The target was a DUF2783 domain-containing protein from Betaproteobacteria.

Target sequence: MQSKDLYAGALTLVLRHDLTGCAQSAHQAVDLLQRLAALPTADSDTRSLCEQMCERLLDEVEHAT

Starting nanobody (VHH), numbered sequentially along the chain: EVQLVESGGGLVQAGGSLRLFCAASGFSARLYAIAWLRQAPGKRREWVALITYLGYIEYADSVKDRFTISRDNAKNTVSLQMNSLKPEDTAIYFCARHSVTRASLWGQGTQVTVSS

Folding the sequences together gives this model.
């Protein structure tokens, strides 16, 4: 249940960032993706994709500062 | 090279306190989820605490209200303050980054021994 909410939230924030450019959504998406990747139930493919997306988003928003 | 190094372990009496440190090199610890895990003899490795990029913090129920995870971005370290220690907290403690691979980057571990 909680993991399902994390997936839904992360998807929404990634899409909002991608479609609108909202940087706050990217920061929040990284946080949720990190929580997903840390779940003991996350399979290796999900964990790897979450981590890759985190690095991409961080590169986009942290290098601006 | 990317590395995590744990320190601060030792022998302490029950009820005492210890502070563990996880020093990161080769990357900025503030950008990643950093976890503490522990493994007692004969037991499976269990997660202990997590701190994320925006500072979300989660603890295992067994250590909640006794342990505090924190991050010092200037020193590129994550620490674990352990208060009210119990013999069952005896374990090797590891810090880990959960952002690049499965169990990701691990430190070598630091031994904590709590005697009665």
């Amino acid at each position: 249940m909680q993991s399902k909410d994390l997936y839904a939230g992360a998807l929404t924030l990634v899409l909002r960032h991608d479609l609108t450019g909202c940087a706050q959504s990217a920061h929040q998406a990284v946080d949720l993706l990190q929580r997903l990747a840390a779940l003991p139930t996350a399979d290796s493919d999900t964990r790897s994709l979450c981590e890759q997306m985190c690095e991409r988003l961080l590169d986009e928003v942290e290098h601006a500062t | 090279e990317v590395q995590l190094v744990e320190s601060g372990g030792g022998l302490v009496q029950a009820g005492g306190s210890l502070r563990l440190f996880c020093a990161a090199s080769g990357f900025s610890a503030r950008l990643y989820a950093i976890a503490w895990l522990r493994q007692a003899p004969g037991k499976r490795r269990e997660w202990v605490a997590l701190i994320t990029y925006l500072g979300y913090i989660e603890y295992a129920d067994s250590v909640k209200d006794r342990f505090t995870i924190s991050r010092d971005n200037a020193k590129n370290t994550v620490s674990l303050q352990m208060n009210s220690l119990k013999p069952e907290d005896t374990a090797i403690y590891f810090c880990a980054r959960h952002s690049v691979t499965r169990a990701s980057l691990w430190g070598q571990g630091t031994q904590v021994t709590v005697s009665s």

All structures and binding effects described here were computed, and none was measured.

The first trial put serine in place of the binder's Thr101, in CDR3, and predicted binding was essentially unchanged. Neither residue kept up a contact with the target, so threonine's extra methyl group apparently contributed little. The starting design remained the parent, the best design so far and the basis for the next trial.

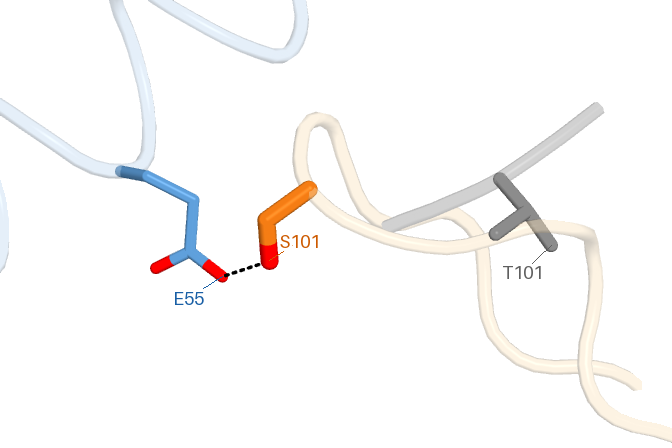
Serine in place of Thr101 near target Glu55, with the old binder laid onto the new pose; old side chains are gray, new ones orange and target residues blue. Here and below, any dashes link polar atoms that lie close in one sampled model; the text counts only contacts that most of the models share.

Trial 2 changed CDR2, with valine in place of both Thr52 and Leu54 and tryptophan in place of Gly55. Predicted affinity fell sharply. In the parent, Thr52 hydrogen-bonded to target Asp31, Leu54 lay against target His27, Gln28 and Asp31, and Gly55 grazed Asp31. The variant could not be placed reliably. Valine lacks threonine's hydroxyl and leucine's reach, and tryptophan may have crowded the loop, but these effects could not be separated.

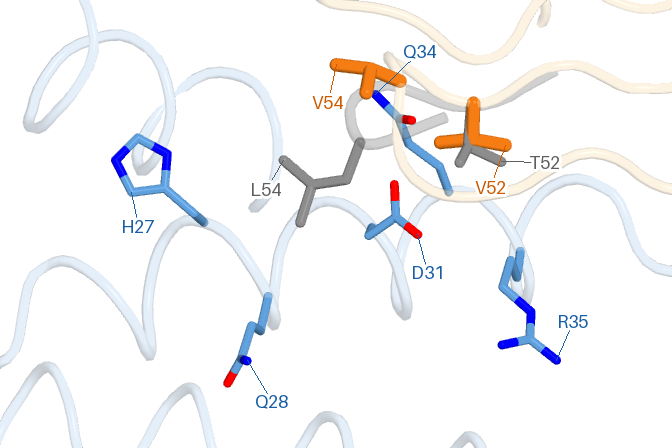
Valine in place of Thr52 and Leu54, laid onto the parent's pose, with target His27, Gln28, Asp31, Gln34 and Arg35.

Tyrosine in place of Ala103, in CDR3, was strongly disfavored by the calculation in trial 3. The alanine had no lasting contact with the target, and the variant's binding position was uncertain, so the contacts offered no explanation.

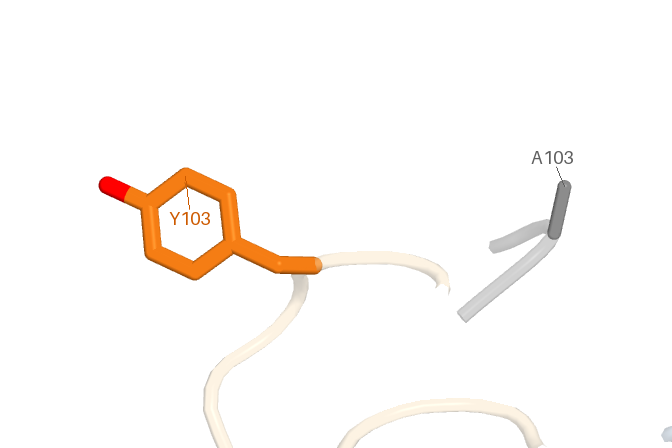
Tyrosine in place of Ala103, laid onto the parent's pose, with no target residue close enough to draw.

Trial 4 combined leucine in place of Tyr53 with proline in place of Tyr56, and predicted binding was much weaker. Tyr53 had hydrogen-bonded to target His27 and Glu62 and nestled against Val30 and Leu58, while Tyr56 rested on target Arg35. No dependable complex emerged. Leucine cannot form those side-chain hydrogen bonds and proline restricts the backbone, so either change could have disrupted CDR2's fit.

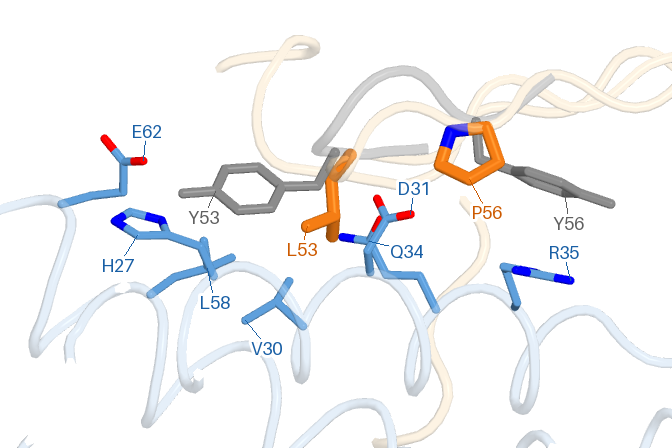
Leucine in place of Tyr53 and proline in place of Tyr56, laid onto the parent's pose, with target residues including His27, Arg35 and Glu62.

In trial 5, valine in place of Ala33, in CDR1, together with serine in place of Thr101 was predicted to be harmless, though no improvement. Valine leaned on target Gln34 as alanine had. Ser101 gained a backbone hydrogen bond with target Glu51, while the binder's Leu50 lost its packing against target Ala38. The parent was retained.

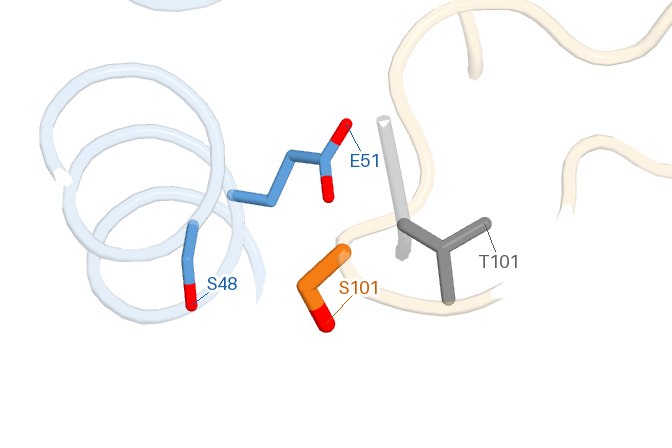
Serine in place of Thr101, with target Ser48 and Glu51.

Trial 6 placed tryptophan in place of Tyr32, in CDR1, which was predicted to weaken binding greatly. The tyrosine had only brushed target Gln34 and Glu55, and the variant had no trustworthy placement. Such light contacts did not account for the loss; the tyrosine may have helped to shape the loop.

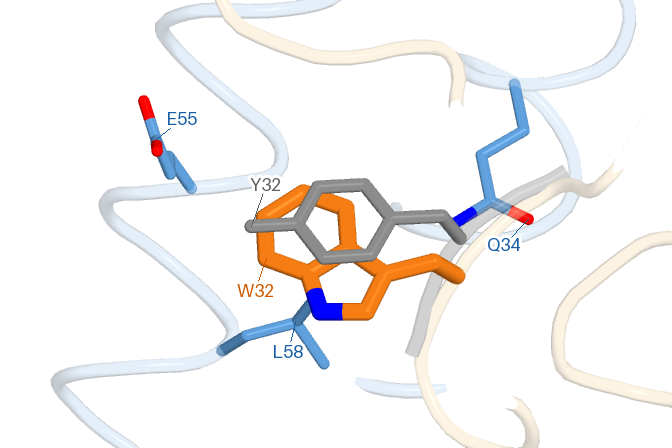
Tryptophan in place of Tyr32, with target Gln34, Glu55 and Leu58.

Trial 7 brought together threonine in place of Tyr32, histidine in place of Leu54 and tryptophan in place of Tyr56. Predicted affinity fell. The model left the variant's position unresolved. Histidine made a nonpolar contact with target His27 and Gln28 more polar, tryptophan enlarged the ring facing target Arg35, and threonine removed a ring from CDR1. Any of these might have been responsible.

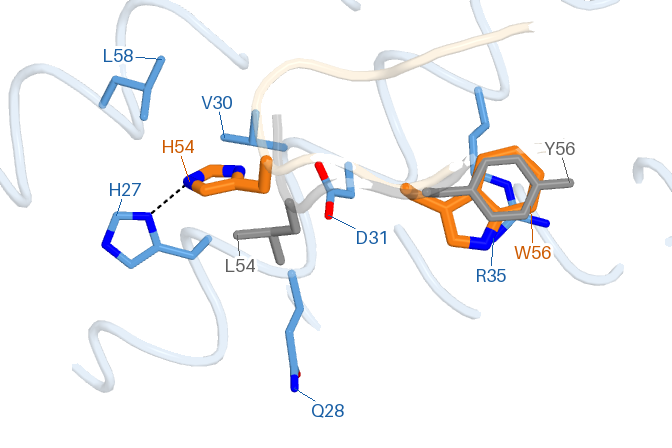
Histidine in place of Leu54 and tryptophan in place of Tyr56, with target residues including His27, Gln28, Asp31 and Arg35.

Alanine in place of Val100 and tyrosine in place of Arg102, both in CDR3, were favored by the calculation in trial 8. Val100 had made a backbone hydrogen bond with target Glu51, whereas the smaller alanine settled against target Ser48. Arg102 had found no steady partner, but tyrosine lay against target Arg47. An aromatic ring plausibly suited that arginine better than another positive charge did, although neither change was tested alone. This variant became the parent.

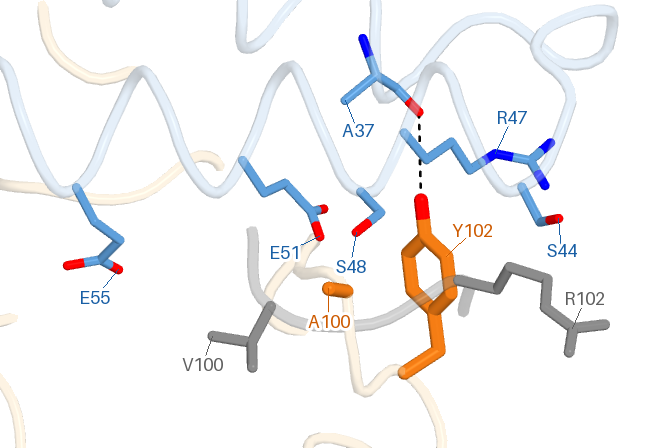
Alanine in place of Val100 and tyrosine in place of Arg102, with target residues including Arg47, Ser48 and Glu51.

Trial 9 introduced lysine in place of Leu31, valine in place of Ala33 and leucine in place of His98. Predicted binding was stronger, and all three were carried forward. Like the leucine before it, Lys31 touched target Leu58 and formed a backbone hydrogen bond with Gln34, but it also made a salt bridge with Glu62. Lysine's hydrocarbon stem and charged tip seemed well matched to this mixed patch. Val33 stayed against target Gln34, and Leu98, in CDR3, only skimmed target Glu51.

Elsewhere, the binder's Arg30 and Tyr53 lost their polar links to Glu62, so the salt bridge was an exchange of partners, and Leu50 eased away from target Ala38. Binder Thr52, Ser99 and Ala100 gained interactions with target Gln34, Glu51 and Arg47, respectively. No single change could be credited.

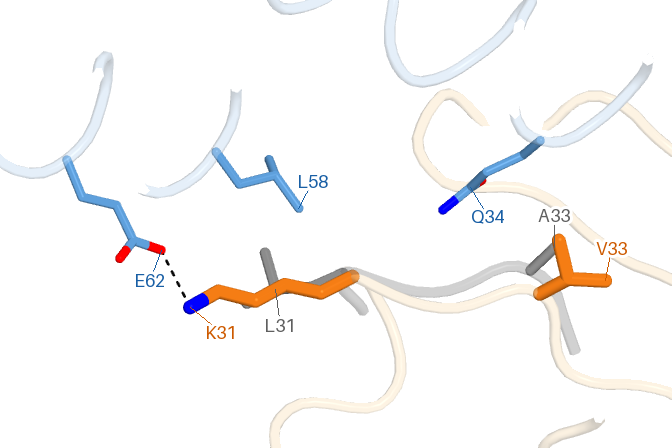
Lysine in place of Leu31 and valine in place of Ala33, with target Gln34, Leu58 and Glu62.

With glutamine in place of Leu50, in CDR2, and alanine in place of Ser99, in CDR3, trial 10 was predicted to be very harmful. Leu50 had been in marginal contact with target Ala38, and Ser99 had hydrogen-bonded to target Glu51. The variant could not be positioned with confidence. Losing the hydroxyl may have mattered, as may putting a polar amide at a nonpolar position.

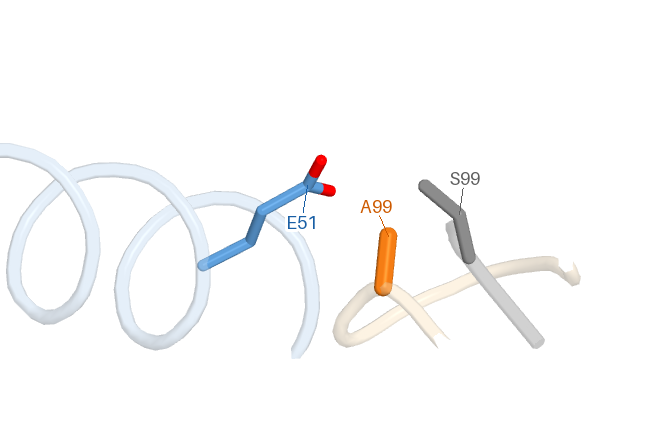
Alanine in place of Ser99, with target Glu51.

Trial 11 used glycine in place of both Ser99 and Ser104, with serine in place of Thr101. The set was predicted to weaken binding. In this parent Ser99 hydrogen-bonded to target Glu51, and Thr101 to both Ser48 and Glu51; their replacements merely grazed Glu51. Position 104 stayed clear of the target, and binder Thr52 lost its packing against target Gln34. The missing hydrogen bonds and a more flexible CDR3 were both plausible causes.

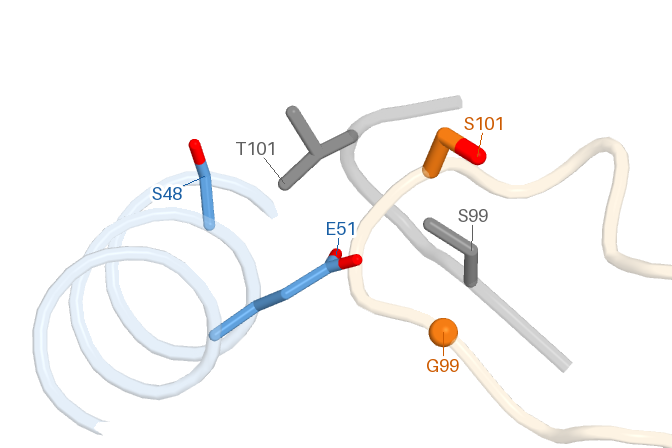
Glycine in place of Ser99 and serine in place of Thr101, with target Ser48 and Glu51.

Predicted affinity rose in trial 12 with threonine in place of Ile57, in CDR2. Neither side chain engaged the target steadily, so the contacts left the gain unexplained. The threonine was kept in the new parent.

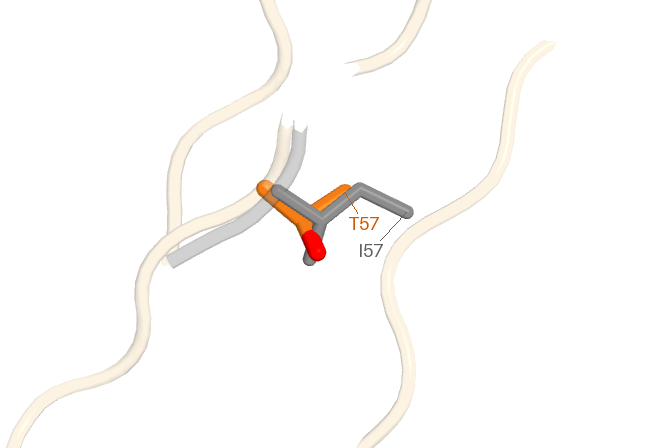
Threonine in place of Ile57, with no target residue close enough to draw.

Trial 13 again tested tyrosine in place of Ala103, and the change was predicted to be helpful. Alanine had made no steady contact and tyrosine only brushed target Ala38, but the binder's Leu98 now nestled against target Ala37, Ala38 and Arg47. Meanwhile, binder Ser99 lost its hydrogen bond to Glu51, Thr101 its bond to Ser48, and Ala100 its packing against Arg47. The tyrosine probably acted indirectly by resettling CDR3. The contrast with trial 3 suggested that it depended on the intervening changes, perhaps Leu98. This design became the parent.

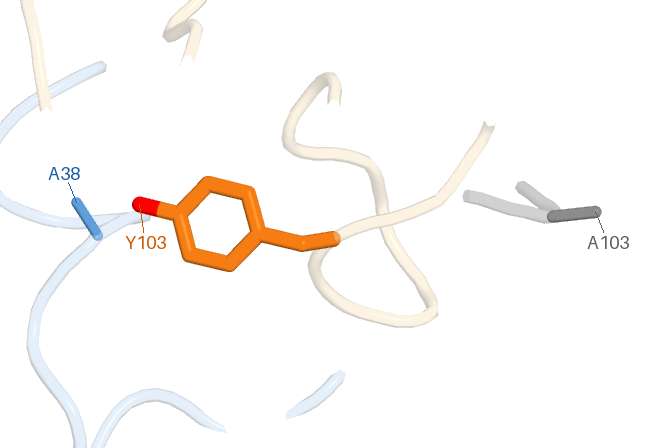
Tyrosine in place of Ala103, with the old binder laid onto the new pose and target Ala38 shown.

In trial 14, alanine in place of Thr52 made predicted binding far weaker. Threonine had hydrogen-bonded to target Asp31 and pressed against Gln34, while alanine hardly reached either. This isolated change suggested that the site needed a hydroxyl on a small, branched side chain. Trial 2, whose valine kept the shape without the hydroxyl, was consistent with that reading.

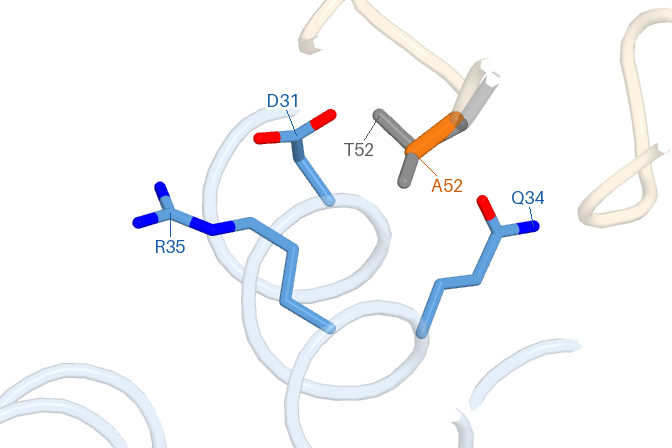
Alanine in place of Thr52, with target Asp31, Gln34 and Arg35.

Trial 15 paired tyrosine in place of Val33 with arginine in place of Tyr56 and tryptophan in place of Leu98. The calculation heavily disfavored the combination. Val33 had fitted against target Gln34, Tyr56 against Arg35, and Leu98 against Ala37, Ala38 and Arg47. No reliable arrangement was found for the variant. The large rings may have overfilled close-fitting sites, and the new arginine may have been repelled by Arg35.

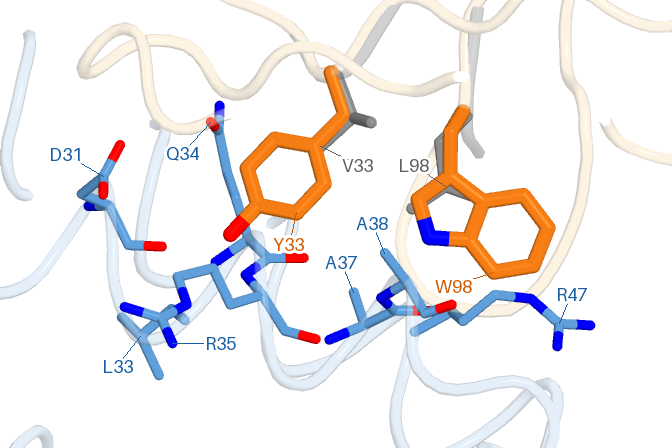
Tyrosine in place of Val33 and tryptophan in place of Leu98, laid onto the parent's pose, with target residues including Gln34, Ala37, Ala38 and Arg47.

Proline in place of Ser28, in CDR1, left predicted affinity about level in trial 16. Neither residue held a contact with the target, and although binder Leu98 slipped off target Arg47, the loop appeared to tolerate the stiffer backbone. The change was not adopted.

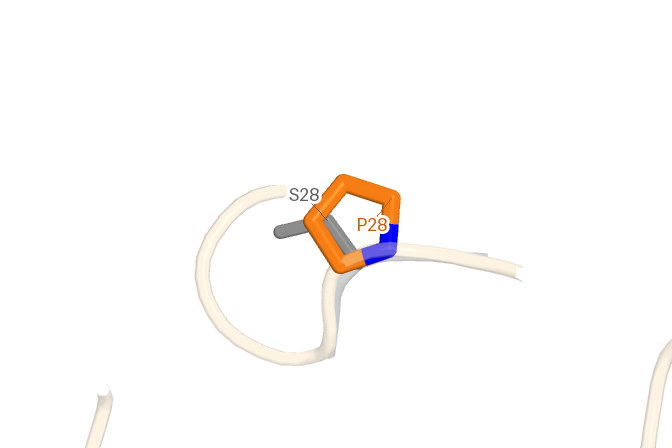
Proline in place of Ser28, with no target residue close enough to draw.

The best design was the one from trial 13, with a confidently modelled interface and much stronger predicted binding than the start. Its changed residues were Lys31, Val33, Thr57, Leu98, Ala100, Tyr102 and Tyr103.

Final sequence: EVQLVESGGGLVQAGGSLRLFCAASGFSARKYVIAWLRQAPGKRREWVALITYLGYTEYADSVKDRFTISRDNAKNTVSLQMNSLKPEDTAIYFCARLSATYYSLWGQGTQVTVSS

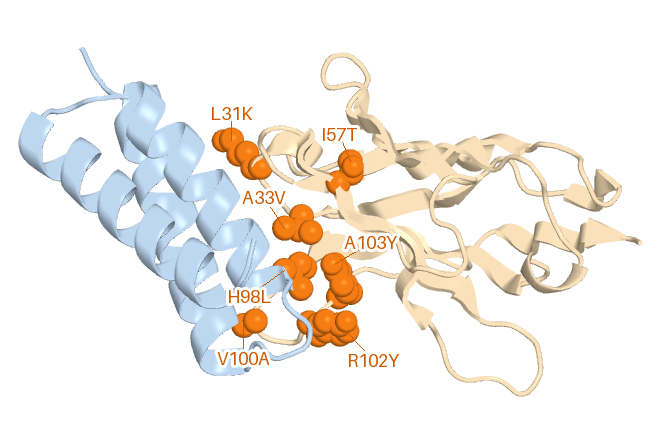
The whole final complex, with the target pale blue, the binder pale orange and side chains that differ from the start as orange spheres.

Against this helical surface, the predictions favored preserving the binder's CDR2 contacts: Thr52 offering a hydroxyl to target Asp31, aromatic Tyr53 against His27, Val30 and Leu58, nonpolar Leu54 against His27 and Gln28, and Tyr56 over Arg35. Of these, only Thr52 was tested alone. In CDR1 they favored a design with a long, positive side chain at 31 for target Leu58 and Glu62, a small nonpolar one at 33 for Gln34, and tyrosine retained at 32. In CDR3 they favored leucine at 98 against target Ala37 and Ala38, a small residue at 100 by Ser48, and an aromatic ring at 102 on Arg47, which also bonded to the binder's backbone at 99 and 100. Thr57 and Tyr103 appeared to help indirectly, the latter only in an already modified binder.

The predictions argued for avoiding loss of the Thr52 hydroxyl and tryptophan at binder position 32. Less certainly, since these changes came in groups, they argued against replacing Tyr53, Leu54, Tyr56 or Ser99, and against bulky rings at 33, 55 or 98.